# Nanobody substitutions against an HTH crp-type domain-containing protein

Target, an HTH crp-type domain-containing protein from Eubacteriales: MSVNFRKIIQYITSSEYRYPLNNEFLELLHKEDLKIEFADKNELLISNEMPSNYIFLLLDGYCRTEKYSASGKLLKSIAAGPIQIYGLFEAVHPTLTQHTATIRCITSCAYIRILNKRYIDELLADPAFGWGNIQYLSSFINQVLTENDSLLLNNTRDKLLLQLYQYCPGTRFPTILKVKKEELAQILNISLRTLYRQLDFLYSEGLISSSRGKILITEIQYYKIQDILNGLF

Starting nanobody, numbered sequentially like the target: QVQLVESGGGLVQAGDSLRLSCAASGRFFSYLPVGWFRQAPGKERERVASINPSGSETDYADSVKGRFTISRDNAKRTLYLQMNTLKPEDTAVYYCAAKRNSRWKYWGQGTQVTVSS

The predicted pose of the binder on its target:
């Protein structure tokens, strides 16, 4: 168990981190037998399904997460620089043994590679270090959820379709939606005028119907919307 | 990508001192182990001295121990070799080099040092 190990990692993962590391931190890395490694632009830092044996701490450069959807579409995150602790999720998970996504270098990168056991032993030895890494994972989950929404929903039309679909129980047709259009516009964070324009497009495409001023969705329309939404994922 | 440029070579007499400098470009200099190599006519290139990123650990060839001192200034992205008590057998082209992922990958073009008796 090493105070120096935790000190280095806490600095690199803090808002105070400044590239490049000064000589004090370079010496701490040396004493801890932590080597700085380098990857070229477009090189894979992590390949999907590679054994999860190491945590990768990004020191400089930008990387992107990549994975294939069930339909074979390549999904790419926004490129991000430090702070990034790649592989931590897999390392602390009780059953994952492989990395769950590919990490590609968008620029040349500098990083440290740390054996999972060594990192986990330090997490367990110091509650403050453990808590900081839990906070990192919480932020990572929030980022993934935010980017997942962006990947799934490119435009107002697709967001509207998802919301209308979610109002349908899927068991009784036709379904007349009870939501007020003003409420729907607020939920989607758009103007009422924009909502009416988007609804008009959906009416004209035959994806929804109108009944006495309310949105009506038939069984055929429901499954057609479902197919469209599944193609977005 | 690191570019390295040596300076400070020249013709000196045995017993003189000389200081070589190596200017580095590239944002990763402070993270790389660096060193000096030399190649005399008809001989293979040999390591003269090396220094780790922090500057805390140095290593020297036996033939130069006690006479040569390697140092680095990470803020200025510069590597130095102070050569004292020069001998004719120190005559060589001196190269600055940087190590990447356990290999000496980046090399300067070299600077000539000639020591006359």
């Amino acid at each position: 168990m090493s105070v120096n190990f935790r000190k280095i990692i806490q600095y690199i993962t803090s808002s105070e981190y400044r590239y490049p590391l000064n000589n004090e931190f370079l010496e701490l890395l040396h004493k801890e037998d932590l080597k700085i490694e380098f990857a070229d632009k477009n090189e894979l830092l992590i390949s999907n399904e590679m054994p999860s044996n190491y945590i990768f701490l990004l020191l400089d450069g930008y990387c992107r997460t990549e994975k294939y959807s069930a339909s074979g579409k390549l999904l790419k995150s926004i490129a991000a620089g430090p702070i990034q602790i790649y592989g931590l999720f897999e390392a602390v998970h009780p059953t994952l043994t492989q990395h769950t996504a590919t990490i590609r270098c968008i620029t040349s990168c500098a990083y440290i590679r740390i054996l999972n056991k060594r990192y986990i032993d330090e997490l367990l030895a110091d509650p403050a270090f453990g808590w900081g890494n839990i906070q990192y994972l919480s932020s990572f989950i929030n980022q993934v959820l935010t980017e997942n929404d962006s990947l799934l929903l490119n435009n107002t039309r697709d967001k509207l379709l998802l919301q209308l679909y979610q109002y349908c129980p899927g068991t009784r047709f036709p379904t007349i939606l009870k939501v007020k259009k003003e409420e729907l516009a607020q939920i989607l964070n758009i103007s009422l005028r924009t909502l009416y324009r988007q609804l008009d497009f959906l009416y004209s495409e035959g994806l929804i119907s109108s009944s006495r001023g309310k949105i009506l969705i038939t069984e055929i329309q429901y499954y057609k919307i479902q197919d469209i939404l599944n193609g977005l994922f | 990508q690191v570019q390295l440029v040596e300076s400070g070579g020249g013709l000196v007499q045995a017993g003189d001192s000389l200081r070589l400098s190596c200017a580095a470009s590239g944002r990763f200099f402070s993270y790389l182990p660096v060193g000096w190599f030399r190649q005399a006519p008809g001989k293979e290139r040999e390591r003269v001295a090396s220094i780790n990123p922090s500057g805390s650990e140095t290593d020297y060839a036996d033939s130069v121990k006690g006479r040569f001192t390697i140092s680095r200034d990470n803020a200025k992205r510069t590597l130095y070799l102070q050569m004292n008590t020069l001998k004719p057998e120190d005559t060589a082209v001196y190269y600055c080099a940087a190590k990447r992922n356990s290999r000496w990958k980046y090399w300067g073009q070299g600077t000539q040092v000639t020591v006359s008796s």

All structures and binding changes here are computed predictions, not measurements.

## Mutant 1

Problem. The starting nanobody is the first template. Its P53 (CDR2) grazes target N23 and L26, while R100 (CDR3) packs against target F38 and salt-bridges D40. Does P53→D with R100→K gain or lose affinity?

Solution. It loses predicted affinity heavily and is dropped. No reliable pose emerges, and this mutant alone cannot separate the two substitutions.

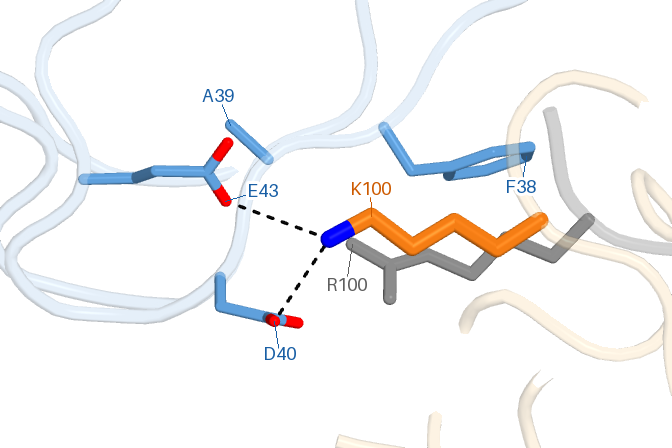
R100→K near target F38, D40 and E43, with the old side chain gray, the new orange and target residues blue. These views use one predicted model apiece and draw its polar contacts as dashes; the description keeps to bonds found in a majority of the models.

## Mutant 2

Problem. Binder P53 only brushes target N23 and L26. How does P53→I alter the interaction?

Solution. The predicted interaction is greatly diminished, with no convincing pose, so proline stays. Its rigid ring may shape CDR2.

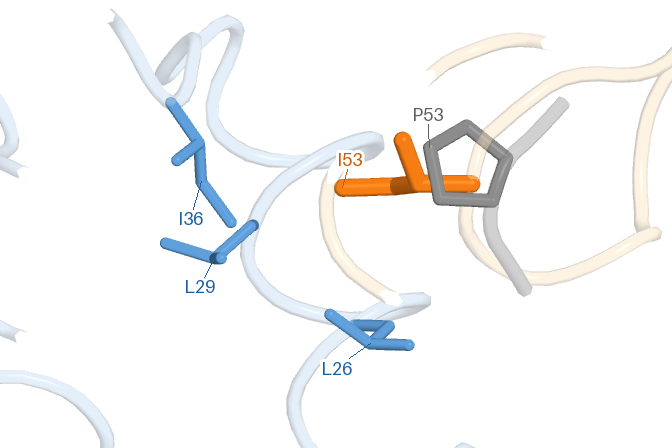
P53→I near target L26, L29 and I36.

## Mutant 3

Problem. Binder R100 touches target F38 and pairs with D40. What is the likely effect of R100→N?

Solution. Likely a loss in binding, so the template stands. Asparagine still meets F38 but seems too short to engage D40. Binder R27 also loses a hydrogen bond to target S108.

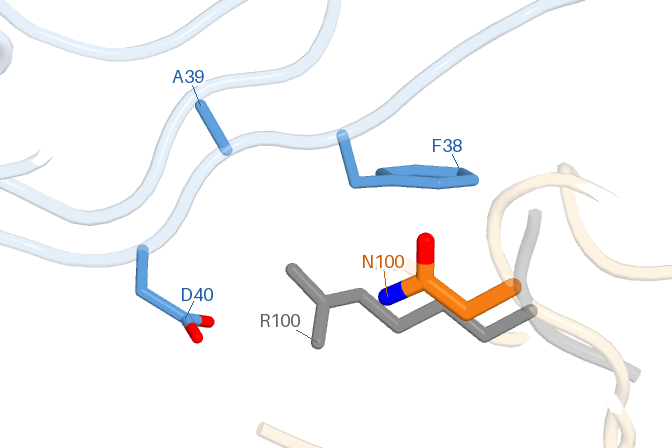
R100→N beside target F38 and D40.

## Mutant 4

Problem. Binder F28 (CDR1) nestles among target F38, D60, S108, C109 and A110, and binder E57 (CDR2) hydrogen-bonds to target H30. Does F28→P with E57→D reduce the hold?

Solution. Yes, the predicted hold falls sharply, and neither is kept. The pose is uncertain. Losing the aromatic ring, shortening the acid, or both could be responsible.

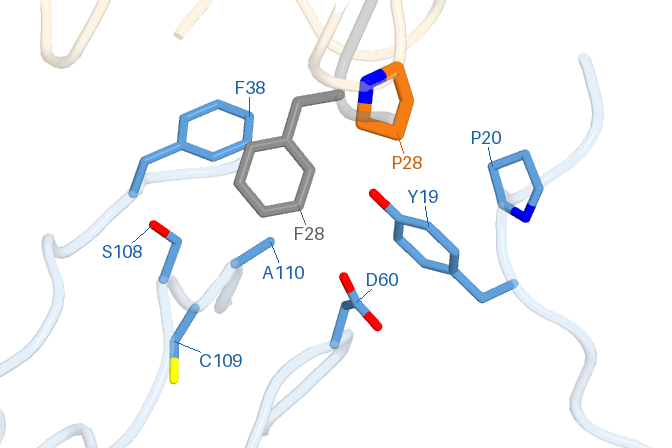
F28→P among target F38, D60 and S108.

## Mutant 5

Problem. Binder R100 lies against target F38 and bridges to D40. Is R100→K alone cause for worry?

Solution. No, predicted binding is about the same, and arginine stays. Lysine, also long and positive, preserves both contacts. This points to P53→D as the trouble in mutant 1.

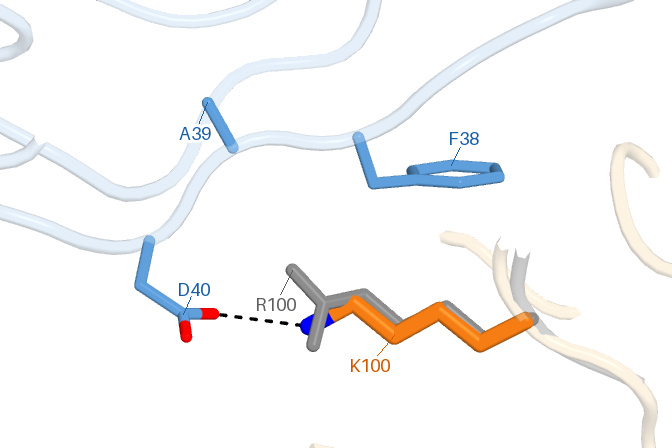
R100→K beside target F38 and D40.

## Mutant 6

Problem. Binder F28 contacts target F38, D60 and S108 through A110. Is F28→L a help, a hindrance or neither?

Solution. A predicted hindrance, so it is discarded. Leucine reaches only F38, suggesting that the site needs a broad ring. Binder Y31 gains a hydrogen bond to target Y17, but binder R27 loses one to the target's S108 backbone.

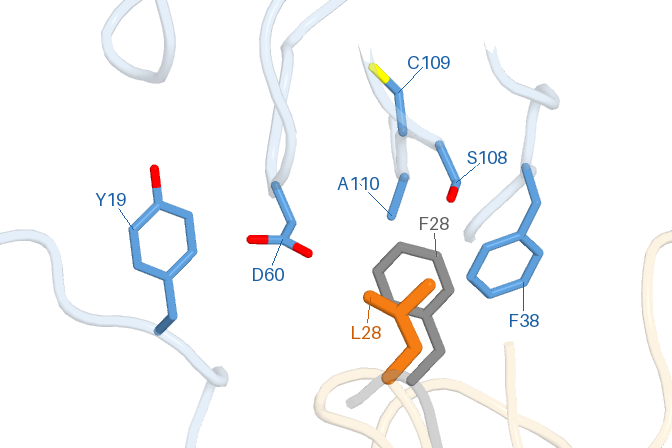
F28→L among target F38, D60 and A110.

## Mutant 7

Problem. Binder R27 (CDR1) packs against target Y19 and D60, salt-bridges D60, and hydrogen-bonds to Y19 and S108. Does R27→V gain or lose affinity?

Solution. It loses predicted affinity, and R27 remains. Valine merely grazes Y19, probably lacking the reach and charge for this polar network.

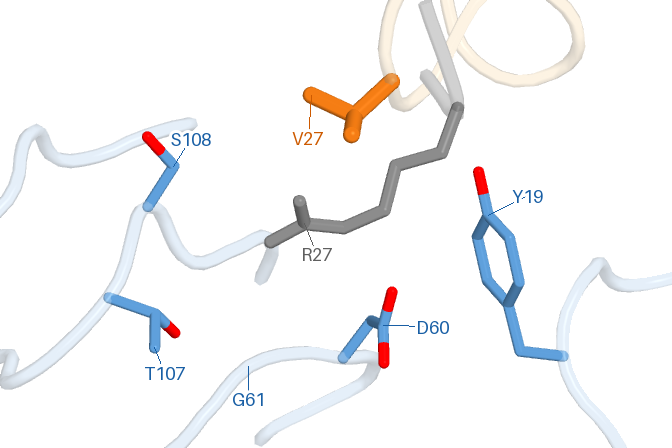
R27→V near target Y19, D60 and S108.

## Mutant 8

Problem. Binder E57 hydrogen-bonds to target H30. How does E57→S alter the interaction?

Solution. The modelled interaction is diminished, and the template stands. Serine hardly reaches H30, so length may matter here.

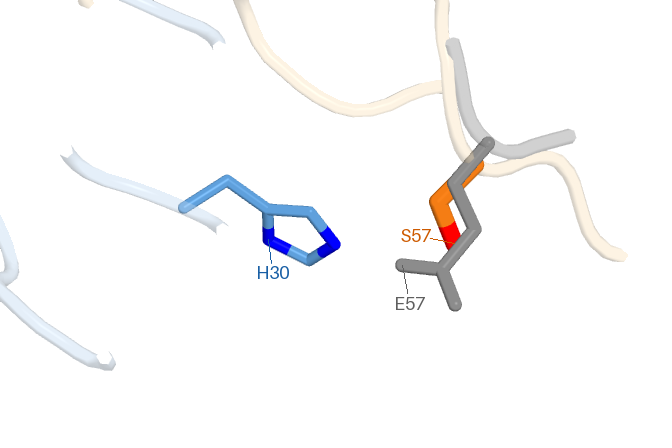
E57→S beside target H30.

## Mutant 9

Problem. Binder L32 (CDR1) rests against target F38. What is the likely effect of L32→M?

Solution. Likely a gain in binding, and this becomes the template. Methionine touches the same residue, so the contacts do not explain the gain. Its flexible chain may fit the ring more closely.

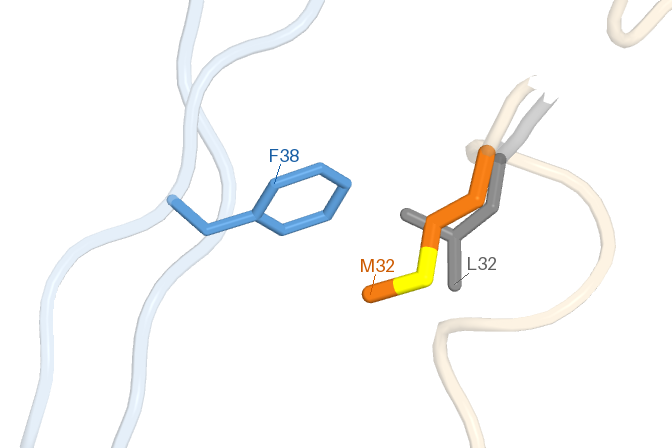
L32→M beside target F38.

## Mutant 10

Problem. Binder Y31 (CDR1) packs among target Y19, P20, L21, L26, I36, F38, L59 and A110 and hydrogen-bonds to the L21 backbone. Binder N101 (CDR3) hydrogen-bonds to the target's F38 backbone. Does Y31→L with N101→R reduce the hold?

Solution. Yes, the predicted hold is far weaker, and both are dropped. No dependable pose appears. Leucine may underfill the hydrophobic pocket, or arginine may crowd the F38 backbone.

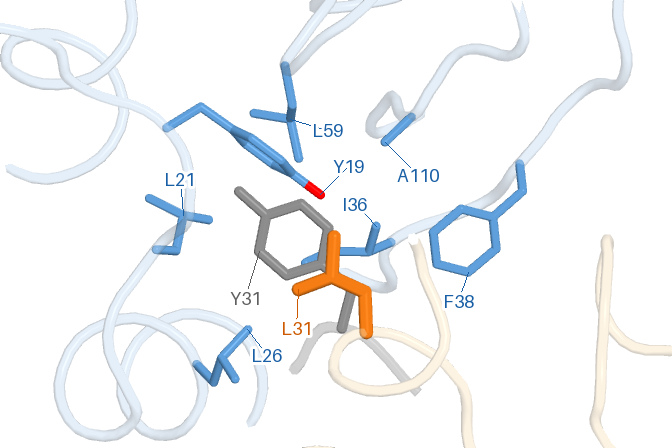
Y31→L among target L21, I36 and F38.

## Mutant 11

Problem. In the current template, binder F28 touches target Y19, F38, D60 and S108 through A110. Binder V34 (CDR1) makes no lasting contact. Is F28→Y with V34→A cause for worry?

Solution. No, binding is predicted to improve, and both enter the template. Tyrosine keeps the packing and adds hydrogen bonds to D60 and the S108 backbone. Binder R27 gains packing against D60, while binder Y31 loses target L59. The hydroxyl plausibly suits this polar rim, but A34 could contribute indirectly.

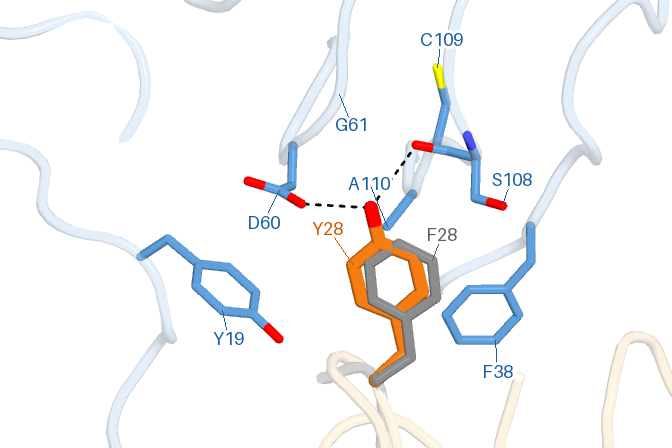
F28→Y among target F38, D60 and S108.

## Mutant 12

Problem. Binder Y28 hydrogen-bonds to target D60 and S108, and binder N101 packs against target F38 and bonds to its backbone. Is Y28→F with N101→D a help, a hindrance or neither?

Solution. Neither, by prediction, so the template stays. Position 28 loses both hydrogen bonds and its contact with target Y19, D101 only skims F38, and binder R27 loses its backbone bond to Y19. These losses do not explain the level result, which cautions against crediting the hydroxyl alone in mutant 11.

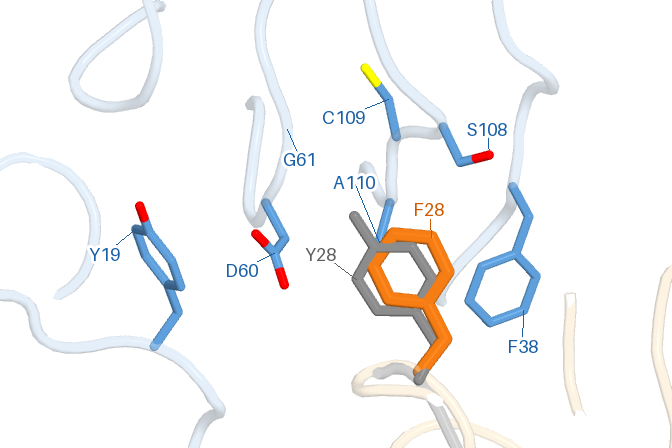
Y28→F among target Y19, D60 and S108.

## Mutant 13

Problem. Binder S30 (CDR1) lightly touches target P20 and L26. Does S30→G gain or lose affinity?

Solution. Neither: predicted affinity is about unchanged, and serine stays. Glycine brushes only L26, suggesting that this side chain contributes little.

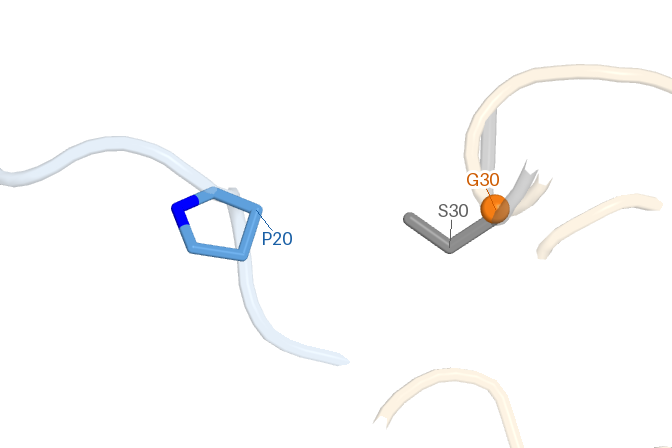
S30→G near target P20.

## Mutant 14

Problem. Binder E57 hydrogen-bonds to target H30. How does E57→R alter the interaction?

Solution. The predicted interaction is greatly diminished, so glutamate stays. Yet arginine bonds to and packs against H30 and salt-bridges target E27, while binder S54 gains contact with target N23. The contacts leave the loss unexplained.

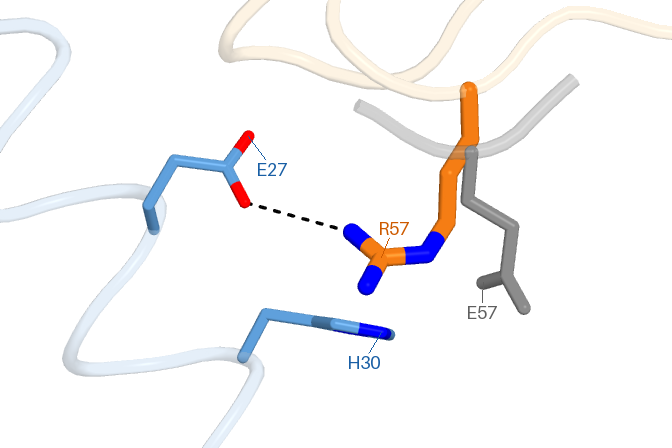
E57→R near target E27 and H30.

## Mutant 15

Problem. Binder Y31 fills its hydrophobic pocket and bonds to the target's L21 backbone. Binder S54 (CDR2) packs against target L26 and E27 and hydrogen-bonds to E27. What is the likely effect of Y31→L with S54→A?

Solution. Likely a loss in binding, and neither is kept. Leucine retains target Y19, L21, I36 and F38 but loses P20, L26, A110 and the hydrogen bond. Alanine keeps its packing without bonding to E27. Either loss could matter, despite a new salt bridge from binder R100 to target E43.

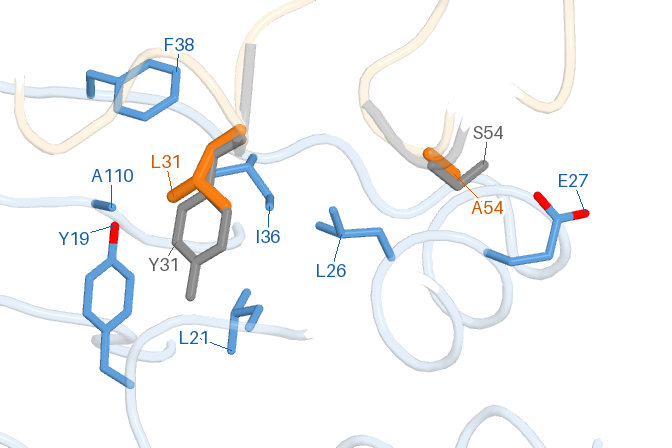
Y31→L and S54→A near target L21, L26, E27 and F38.

## Mutant 16

Problem. Binder S54 sits against target L26 and bonds to E27. Does S54→Y reduce the hold?

Solution. Yes, the modelled hold drops steeply, and serine remains. Tyrosine only grazes L26 and the pose shifts, probably because the ring is too bulky beside this helix. Binder R27 loses packing against target Y19 and D60 and its bond to Y19. New contacts from binder Q1 to target D40 and S108, and binder R100 to target E43, evidently do not compensate.

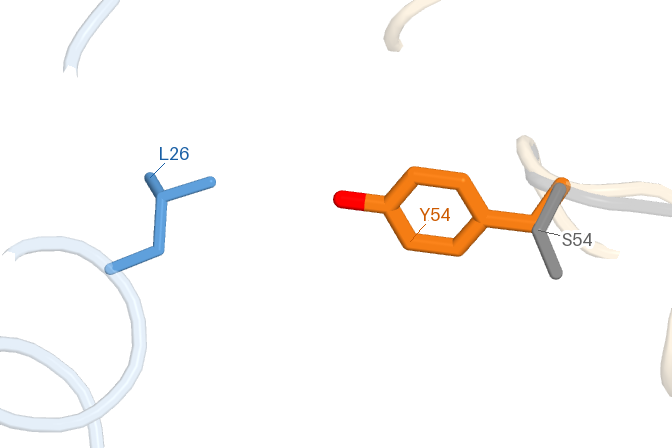
S54→Y near target L26, with the old binder laid onto the new pose.

## Mutant 17

Problem. Binder R100 packs against target F38 and salt-bridges D40. Is R100→Y cause for worry?

Solution. No, binding is predicted to improve, and this becomes the template. Tyrosine keeps the F38 packing and hydrogen-bonds to the D40 side chain and the backbones of F38 and D40. Binder K105 now salt-bridges D40. The ring probably suits F38 while leaving the acid accessible to another partner.

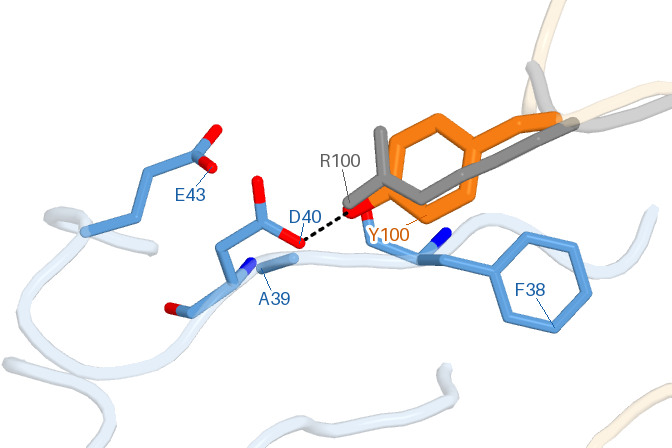
R100→Y near target F38, D40 and E43.

## What the target wants

Mutant 17 is the best design, carrying F28→Y, L32→M, V34→A and R100→Y. Its interface is confidently modelled, and its predicted binding is far better than at the start.

Final sequence: QVQLVESGGGLVQAGDSLRLSCAASGRYFSYMPAGWFRQAPGKERERVASINPSGSETDYADSVKGRFTISRDNAKRTLYLQMNTLKPEDTAVYYCAAKYNSRWKYWGQGTQVTVSS

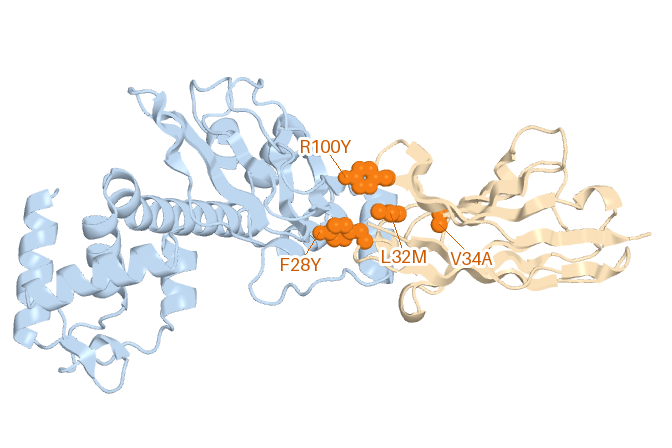
The final complex, with the target pale blue, the binder pale orange and side chains changed from the start as orange spheres.

The predictions favor surrounding target F38 with an aromatic ring at binder position 28, tyrosines at 31 and 100, and methionine at 32. Binder Y31 also fills the neighboring hydrophobic pocket, though it is never changed alone.

Around that core, they favor a long, positive side chain at binder position 27 for target D60, and one at 100 that reaches target D40. In CDR2, they favor proline at 53, small polar serines at 54 and 56 for target E27, and glutamate at 57 facing target H30.

They disfavor replacing P53, adding bulk at 54, reversing the charge at 57, and using short side chains at 27, 28, 57 or 100. Extra contacts alone do not ensure better predicted binding.